Researcher: The target is a NUDIX domain-containing protein from Bacillota: MNNLIRIGVGALVQDDCNRILLVKHGYRSYWYDRWILPGGMLEPGETLVDCAKREVFEETGLEVVIGPHLITFERIVKTETGVILHVVYVDFWARAIGGILAPGDDVGEAMWAKVEELSKLWPAIHEDTQIILRAANLLPLMHGDRDGDR

The starting design is a 71-residue minibinder: PSLSELIKLFKEVIEEAKETKDLKEFDKQSIDYVLQISELAEKTDDEELKKEAEEVFQEMMKTYEELEKQQ

Predicted starting complex, target first:
Amino acid sequence: MNNLIRIGVGALVQDDCNRILLVKHGYRSYWYDRWILPGGMLEPGETLVDCAKREVFEETGLEVVIGPHLITFERIVKTETGVILHVVYVDFWARAIGGILAPGDDVGEAMWAKVEELSKLWPAIHEDTQIILRAANLLPLMHGDRDGDR
Amino acid sequence: PSLSELIKLFKEVIEEAKETKDLKEFDKQSIDYVLQISELAEKTDDEELKKEAEEVFQEMMKTYEELEKQQ
Repeated sequence: MNNLIRIGVGALVQDDCNRILLVKHGYRSYWYDRWILPGGMLEPGETLVDCAKREVFEETGLEVVIGPHLITFERIVKTETGVILHVVYVDFWARAIGGILAPGDDVGEAMWAKVEELSKLWPAIHEDTQIILRAANLLPLMHGDRDGDR
Repeated sequence: PSLSELIKLFKEVIEEAKETKDLKEFDKQSIDYVLQISELAEKTDDEELKKEAEEVFQEMMKTYEELEKQQ
């Protein structure tokens, strides 16, 4: 645990109808009861792109083309005894190209969300996913947004 | 779930892991719980729950070391 750096890979999957793909994982998941992007941990021997494709398919049943890199960020958890978790998250742009949306293993719900409705969803979107959506310029405009963000 | 509930659930996962001795499943579940508990513990003003979060992380690390020795 404490001496291993893990790679989490996710995809911001879009369709032709200005929608993004969101999932909710089931009970006992870090992501529980919050909307997140599909993704999961990189396995030995696969590329980041292959990981993103595999995780999207496993979680949602959709086939995707993985586009350019969107954002990389980290989560590091420390205690008095040292570092106990270190995850590097890598997220890509992606587009859906096939399949039928069906929540997979460990995923409780999956949906296509309209970008214009993200303001309604925002409190239910996980904070890490909010970081990714902000990097994609998909966050809703709010009071104090770009010019008054202090 | 609340921070208190997550700590309680994670304690159950730790005890289950000691019984099953399944290191891979324990590692997978532990990642999820550490991220959730640490996020909520950072946001709360409840110092007792912060101490409980630290204690459960220490128990997790001890359990992980024990299971690794048994592999």

How does it sit?

Modeller: Mainly on its second and third helices. Binder Ile31, Val34, Leu35 and Phe57 cover target strand residues including Val77, Ile84 and Leu85. Binder Asp27 and Lys28 form salt bridges with target Arg6 and Asp106, while Asp32 and Gln36 meet the target's Ser29–Tyr30 loop. All structures and outcomes here are computed, with no experiment behind them.

Researcher: What does Ser30→Glu + Lys43→Arg + Met61→Phe do to the binder?

Modeller: It ranks far lower than the start. Glu30 gains a salt bridge to target Arg6, Arg43 finds no steady partner, and Phe61 trades target Ile84 for Asn2. These contacts hardly explain so large a drop.

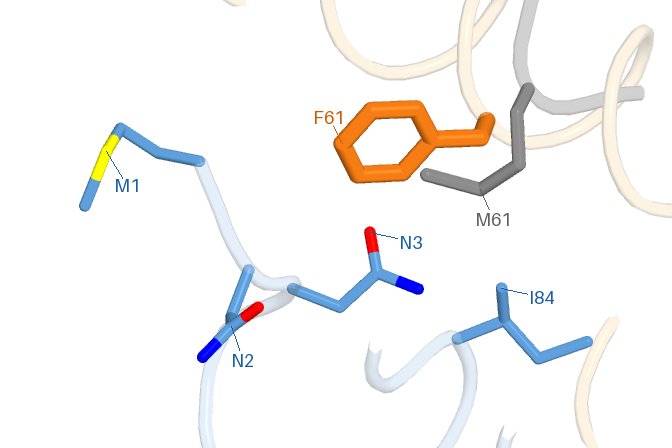
Met61→Phe near target Met1, Asn2 and Ile84, with the old side chain gray, the new one orange and target residues blue. Throughout, dashed lines are the polar contacts of just the one model drawn; the text counts only contacts that most of the models share.

Researcher: And Asp27→Ala + Phe57→Ser?

Modeller: The predicted effect is negative. Ala27 cannot pair with target Arg6, and little Ser57 leaves target Thr79 and only grazes Ile84. Either loss could be responsible.

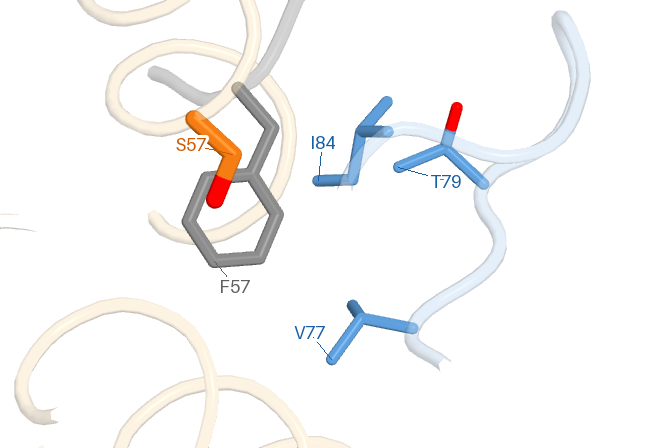
Phe57→Ser beside target Val77, Thr79 and Ile84.

Researcher: What about Leu9→Glu + Glu12→Lys + Asp27→Met?

Modeller: Predicted binding is reduced. Glu9 loses leucine's contact with target Tyr27, and Lys12 has no partner. Met27 lies against target Arg6 but is uncharged, again suggesting that the salt bridge matters.

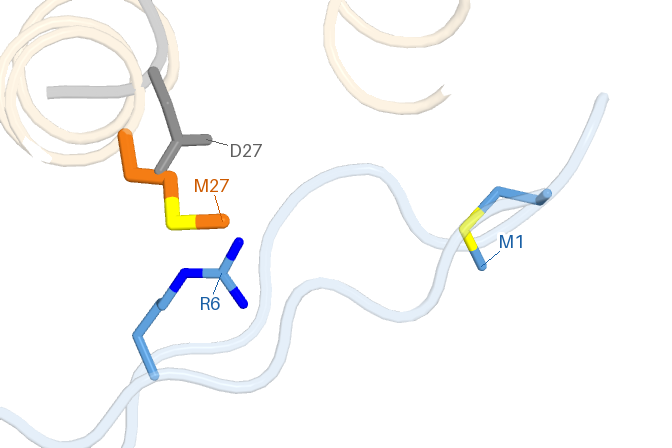
Asp27→Met with target Met1 and Arg6.

Researcher: How does Leu35→Arg + Tyr64→Leu fare?

Modeller: It ranks about level with the start, which remains the running best. Arg35 leaves target Tyr30, keeps Leu85 and bonds to Tyr89 and Asp128, but approaches the similarly charged Arg75. Leu64 loses the hydrogen bond to target Met1's backbone, and binder Lys28 loses its salt bridge. Gains and losses may cancel.

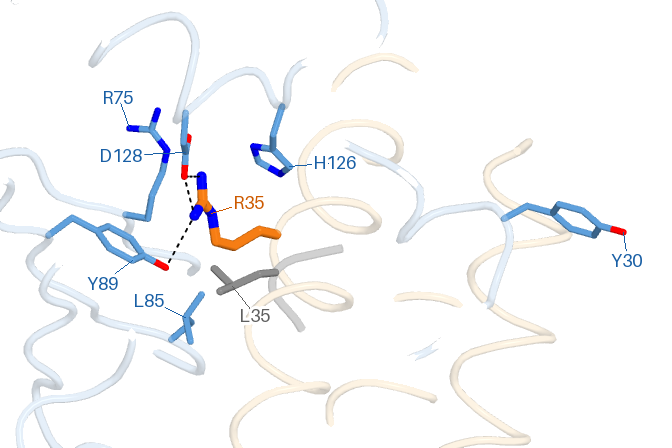
Leu35→Arg among target Arg75, Leu85, Tyr89 and Asp128.

Researcher: Phe57→Arg + Met61→Ala?

Modeller: The calculation disfavors it. Arg57 keeps target Ile84 but loses Thr79, while Ala61 no longer reaches Ile84. Thinner hydrophobic cover there is a plausible cause.

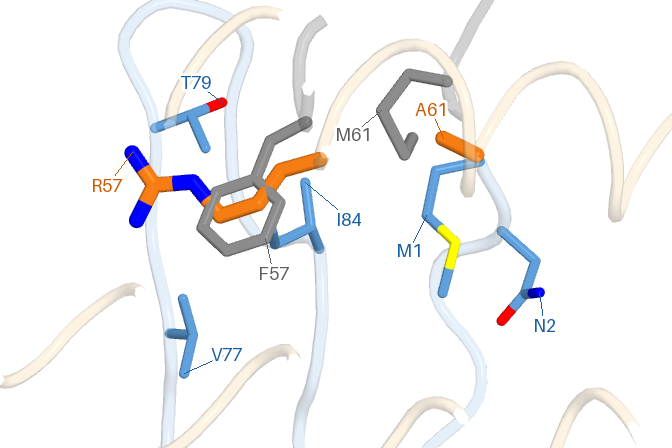
Phe57→Arg and Met61→Ala near target Met1, Thr79 and Ile84.

Researcher: What happens with Leu35→Glu + Glu54→Asp?

Modeller: Predicted binding is essentially unchanged. Like arginine, Glu35 touches target Leu85 and hydrogen-bonds to Tyr89, though now Asp128 is the nearby like charge. Shorter Asp54 withdraws from target Thr79 and Glu80, shedding both contacts and a possible repulsion.

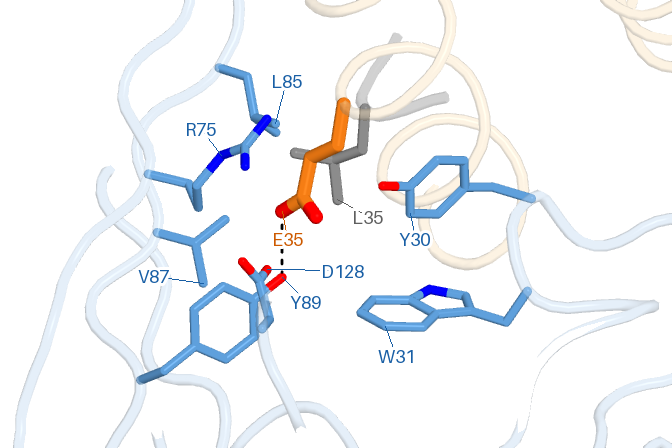
Leu35→Glu among target Arg75, Leu85, Tyr89 and Asp128.

Researcher: And Pro1→Val + Ser38→Leu + Met60→Ile?

Modeller: The predicted effect is strongly negative, and no reliable binding arrangement emerges. Previously these positions touched target Tyr32, Val77 and Ile84, respectively. Leucine may be too bulky for serine's place, but that is a guess.

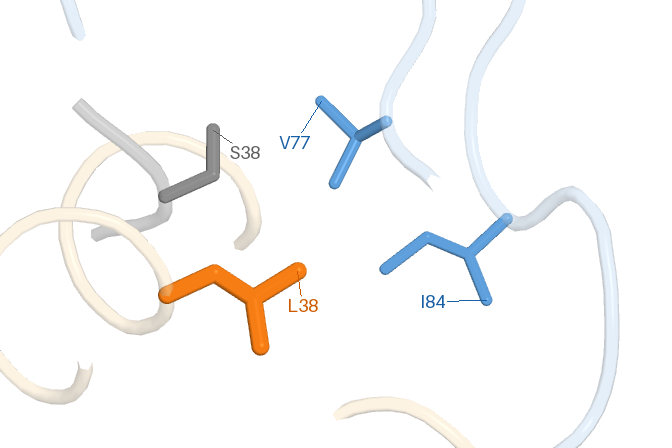
Ser38→Leu beside target Val77 and Ile84.

Researcher: What of Ile31→Ser + Leu35→Lys?

Modeller: It ranks far lower, with the binder's placement uncertain. Ile31 had rested on target Arg6, Met41 and Leu85, and Leu35 on Tyr30 and Leu85. Since other designs tolerate a charge at 35, losing the isoleucine is the likelier cause.

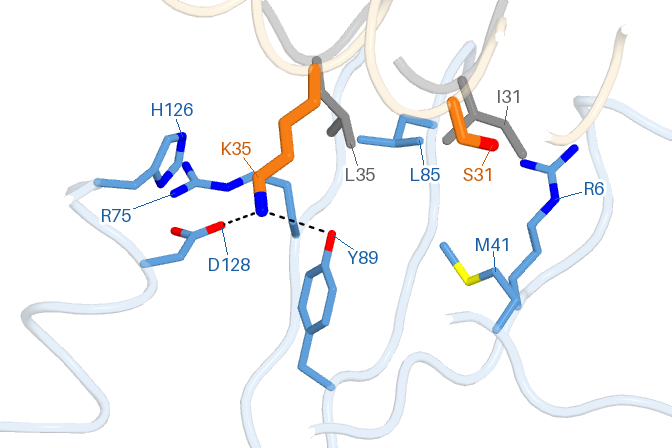
Ile31→Ser and Leu35→Lys near target Arg6, Met41, Arg75 and Leu85.

Researcher: Pro1→Asp + Tyr64→Arg + Glu68→Asp?

Modeller: The predicted effect is roughly neutral, so the start stays. Asp1 loses target Tyr32, Asp68 loses a faint contact with Met1, and Arg64 leaves Met1 to sit near the positive Arg6. These outlying contacts seem dispensable.

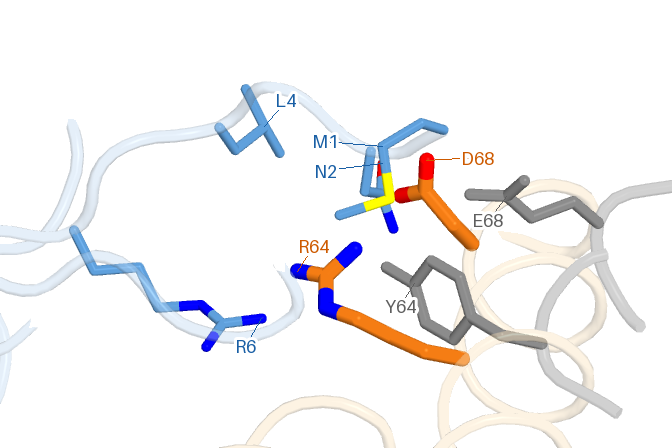
Tyr64→Arg and Glu68→Asp near target Met1, Asn2 and Arg6.

Researcher: How about Asp32→His + Gln36→Met + Phe57→Leu?

Modeller: Predicted binding is improved, making this the running best. His32 keeps target Ser29 and Tyr30 and adds Trp31. Met36 stays against that loop without glutamine's backbone hydrogen bond, and Leu57 preserves contact with target Thr79 and Ile84. A ring and a less polar side chain may suit the aromatic loop, though no mutation is isolated.

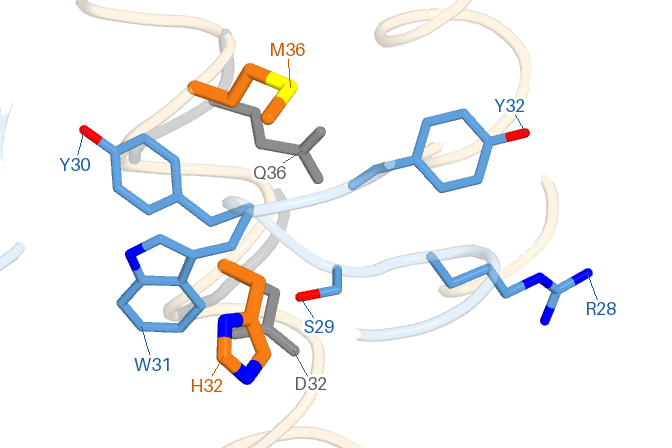
Asp32→His and Gln36→Met along target Ser29, Tyr30 and Trp31.

Researcher: On that background, Leu9→Glu + Glu65→Phe?

Modeller: This design ranks lower. Glu9 swaps contact with target Tyr27 for a salt bridge to Arg28, but binder His32 loses target Tyr30. Phe65, like the glutamate, only brushes target Met1, probably leaving a greasy ring exposed.

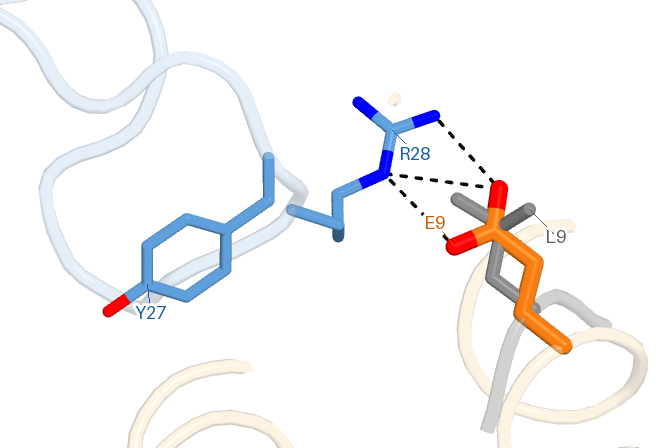
Leu9→Glu with target Tyr27 and Arg28.

Researcher: Leu35→Ile + Lys43→Arg + Glu54→Asp?

Modeller: It is disfavored by the calculation. In the running best, Leu35 touches target Tyr30, Arg75 and Leu85; Ile35, branched nearer the backbone, reaches only Leu85. Arg43 retains lysine's salt bridge to target Glu127. Asp54 loses its hold on target Thr79 and Glu80 yet stays near the latter's charge. Shorter reach may be the cost.

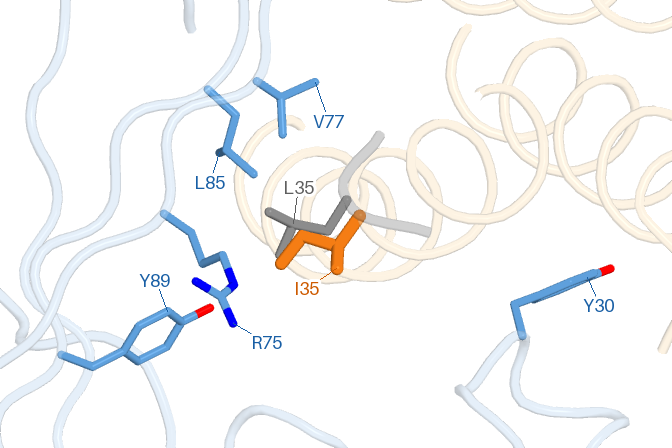
Leu35→Ile near target Tyr30, Arg75 and Leu85.

Researcher: And Gln58→Tyr + Tyr64→Asn?

Modeller: The predicted effect is negative. Tyr58 gives up glutamine's hydrogen bonds to target Thr79 and Thr81. That seems to outweigh Asn64 bonding to target Met1's backbone, where tyrosine had only skimmed Arg6.

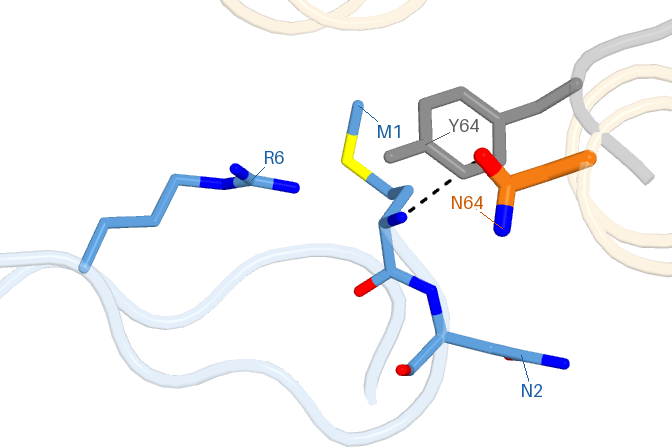
Tyr64→Asn near target Met1, Asn2 and Arg6.

Researcher: What does Leu9→Ile + Leu57→Tyr give?

Modeller: It ranks higher and becomes the running best. Ile9 lets go of target Tyr27, while Tyr57 restores a ring against target Thr79 and Ile84. Binder His32 now hydrogen-bonds to target Tyr27, and binder Lys24 pairs with target Glu43, so the benefit may be partly indirect.

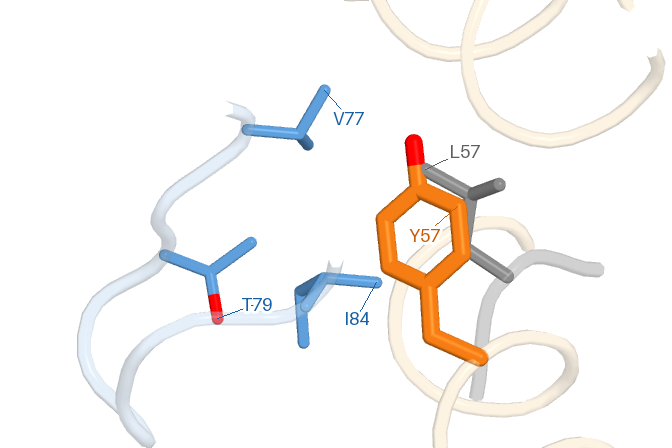
Leu57→Tyr beside target Val77, Thr79 and Ile84.

Researcher: From there, His32→Asn + Glu54→Gln + Tyr57→His?

Modeller: Predicted binding is sharply reduced. His32 had touched target Tyr27, Ser29 and Trp31 and hydrogen-bonded to Tyr27 and the Tyr30 backbone; Asn32 keeps only Ser29. Gln54 loses glutamate's hydrogen bonds to target Thr79 and Thr81, and His57 retains only Ile84. Loosening both loops together probably explains the drop.

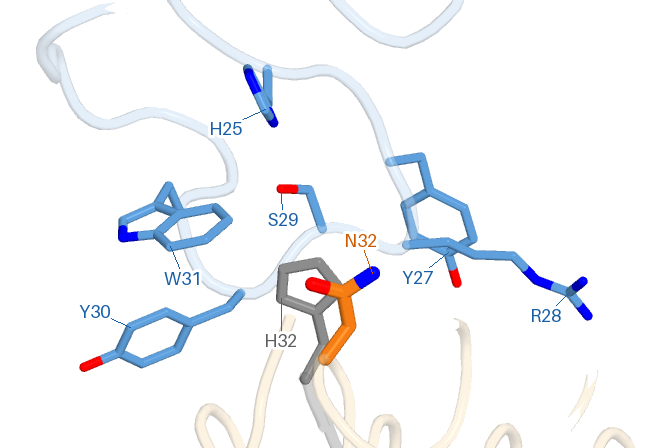
His32→Asn with target Tyr27, Ser29, Tyr30 and Trp31.

Researcher: Ile9→Glu + Met61→Leu?

Modeller: The calculation favors it, and it takes over as the running best. Where Ile9 had no steady partner, Glu9 forms a salt bridge with target Arg28. Leu61 keeps target Asn2 but loses Ile84. The bridge may help, yet Glu9 also appears in two lower-ranked designs, so its value may depend on the accompanying mutations.

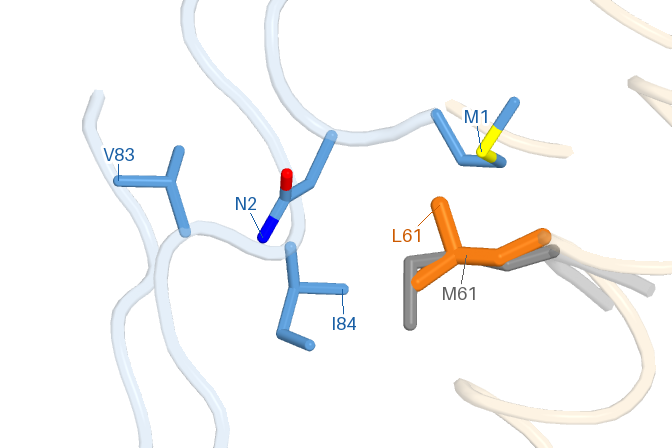
Met61→Leu near target Met1, Asn2 and Ile84.

Researcher: And Asp27→Glu + Glu65→Phe?

Modeller: That ranks lower. Glu27 preserves the salt bridge to target Arg6, and Phe65 moves onto target Asn2 from a marginal contact with Met1. The contacts don't explain the decline, although both designs containing Phe65 fall behind.

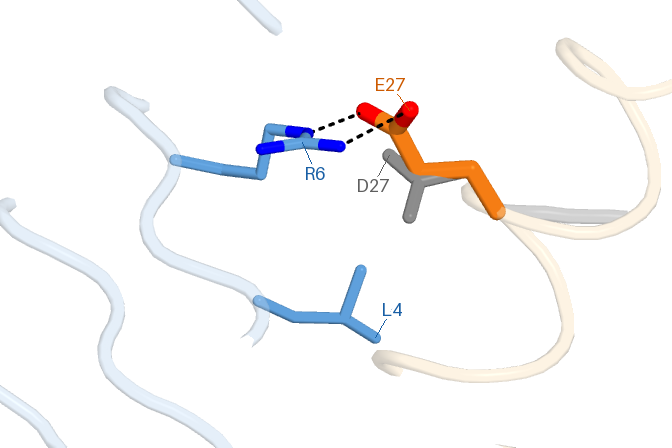
Asp27→Glu beside target Leu4 and Arg6.

Researcher: Which design is best overall?

Modeller: The one carrying Leu9→Glu + Asp32→His + Gln36→Met + Phe57→Tyr + Met61→Leu relative to the start. It ranks far higher, with a confidently predicted interface: PSLSELIKEFKEVIEEAKETKDLKEFDKQSIHYVLMISELAEKTDDEELKKEAEEVYQEMLKTYEELEKQQ

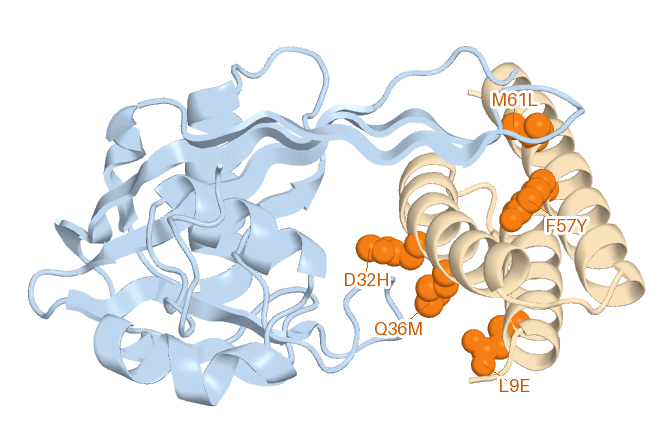
The final complex, with the target pale blue, the binder pale orange and side chains that differ from the start as orange spheres.

Researcher: So what does this target want from a binder?

Modeller: The predictions favor a hydrophobic center, with binder Ile31, Val34 and Leu35 over target Leu85 and its neighbors, and a large, mostly nonpolar residue at 57, here tyrosine, on target Thr79 and Ile84. Binder His32 and Met36 suit the target's aromatic loop, while Glu54 and Gln58 supply hydrogen bonds to the Thr79–Thr81 loop. Around these, binder Asp27 and Glu9 complement target Arg6 and Arg28, and binder Lys24 and Lys28 complement target Glu43 and Asp106.

The calculations disfavor designs that remove the charge at binder position 27, put serine at 31, put serine, arginine or histidine at 57, or add bulk at 38, 58 or 65. Positions 35 and 64 tolerate some variety. Because every design combines mutations, these preferences for individual positions remain inferences.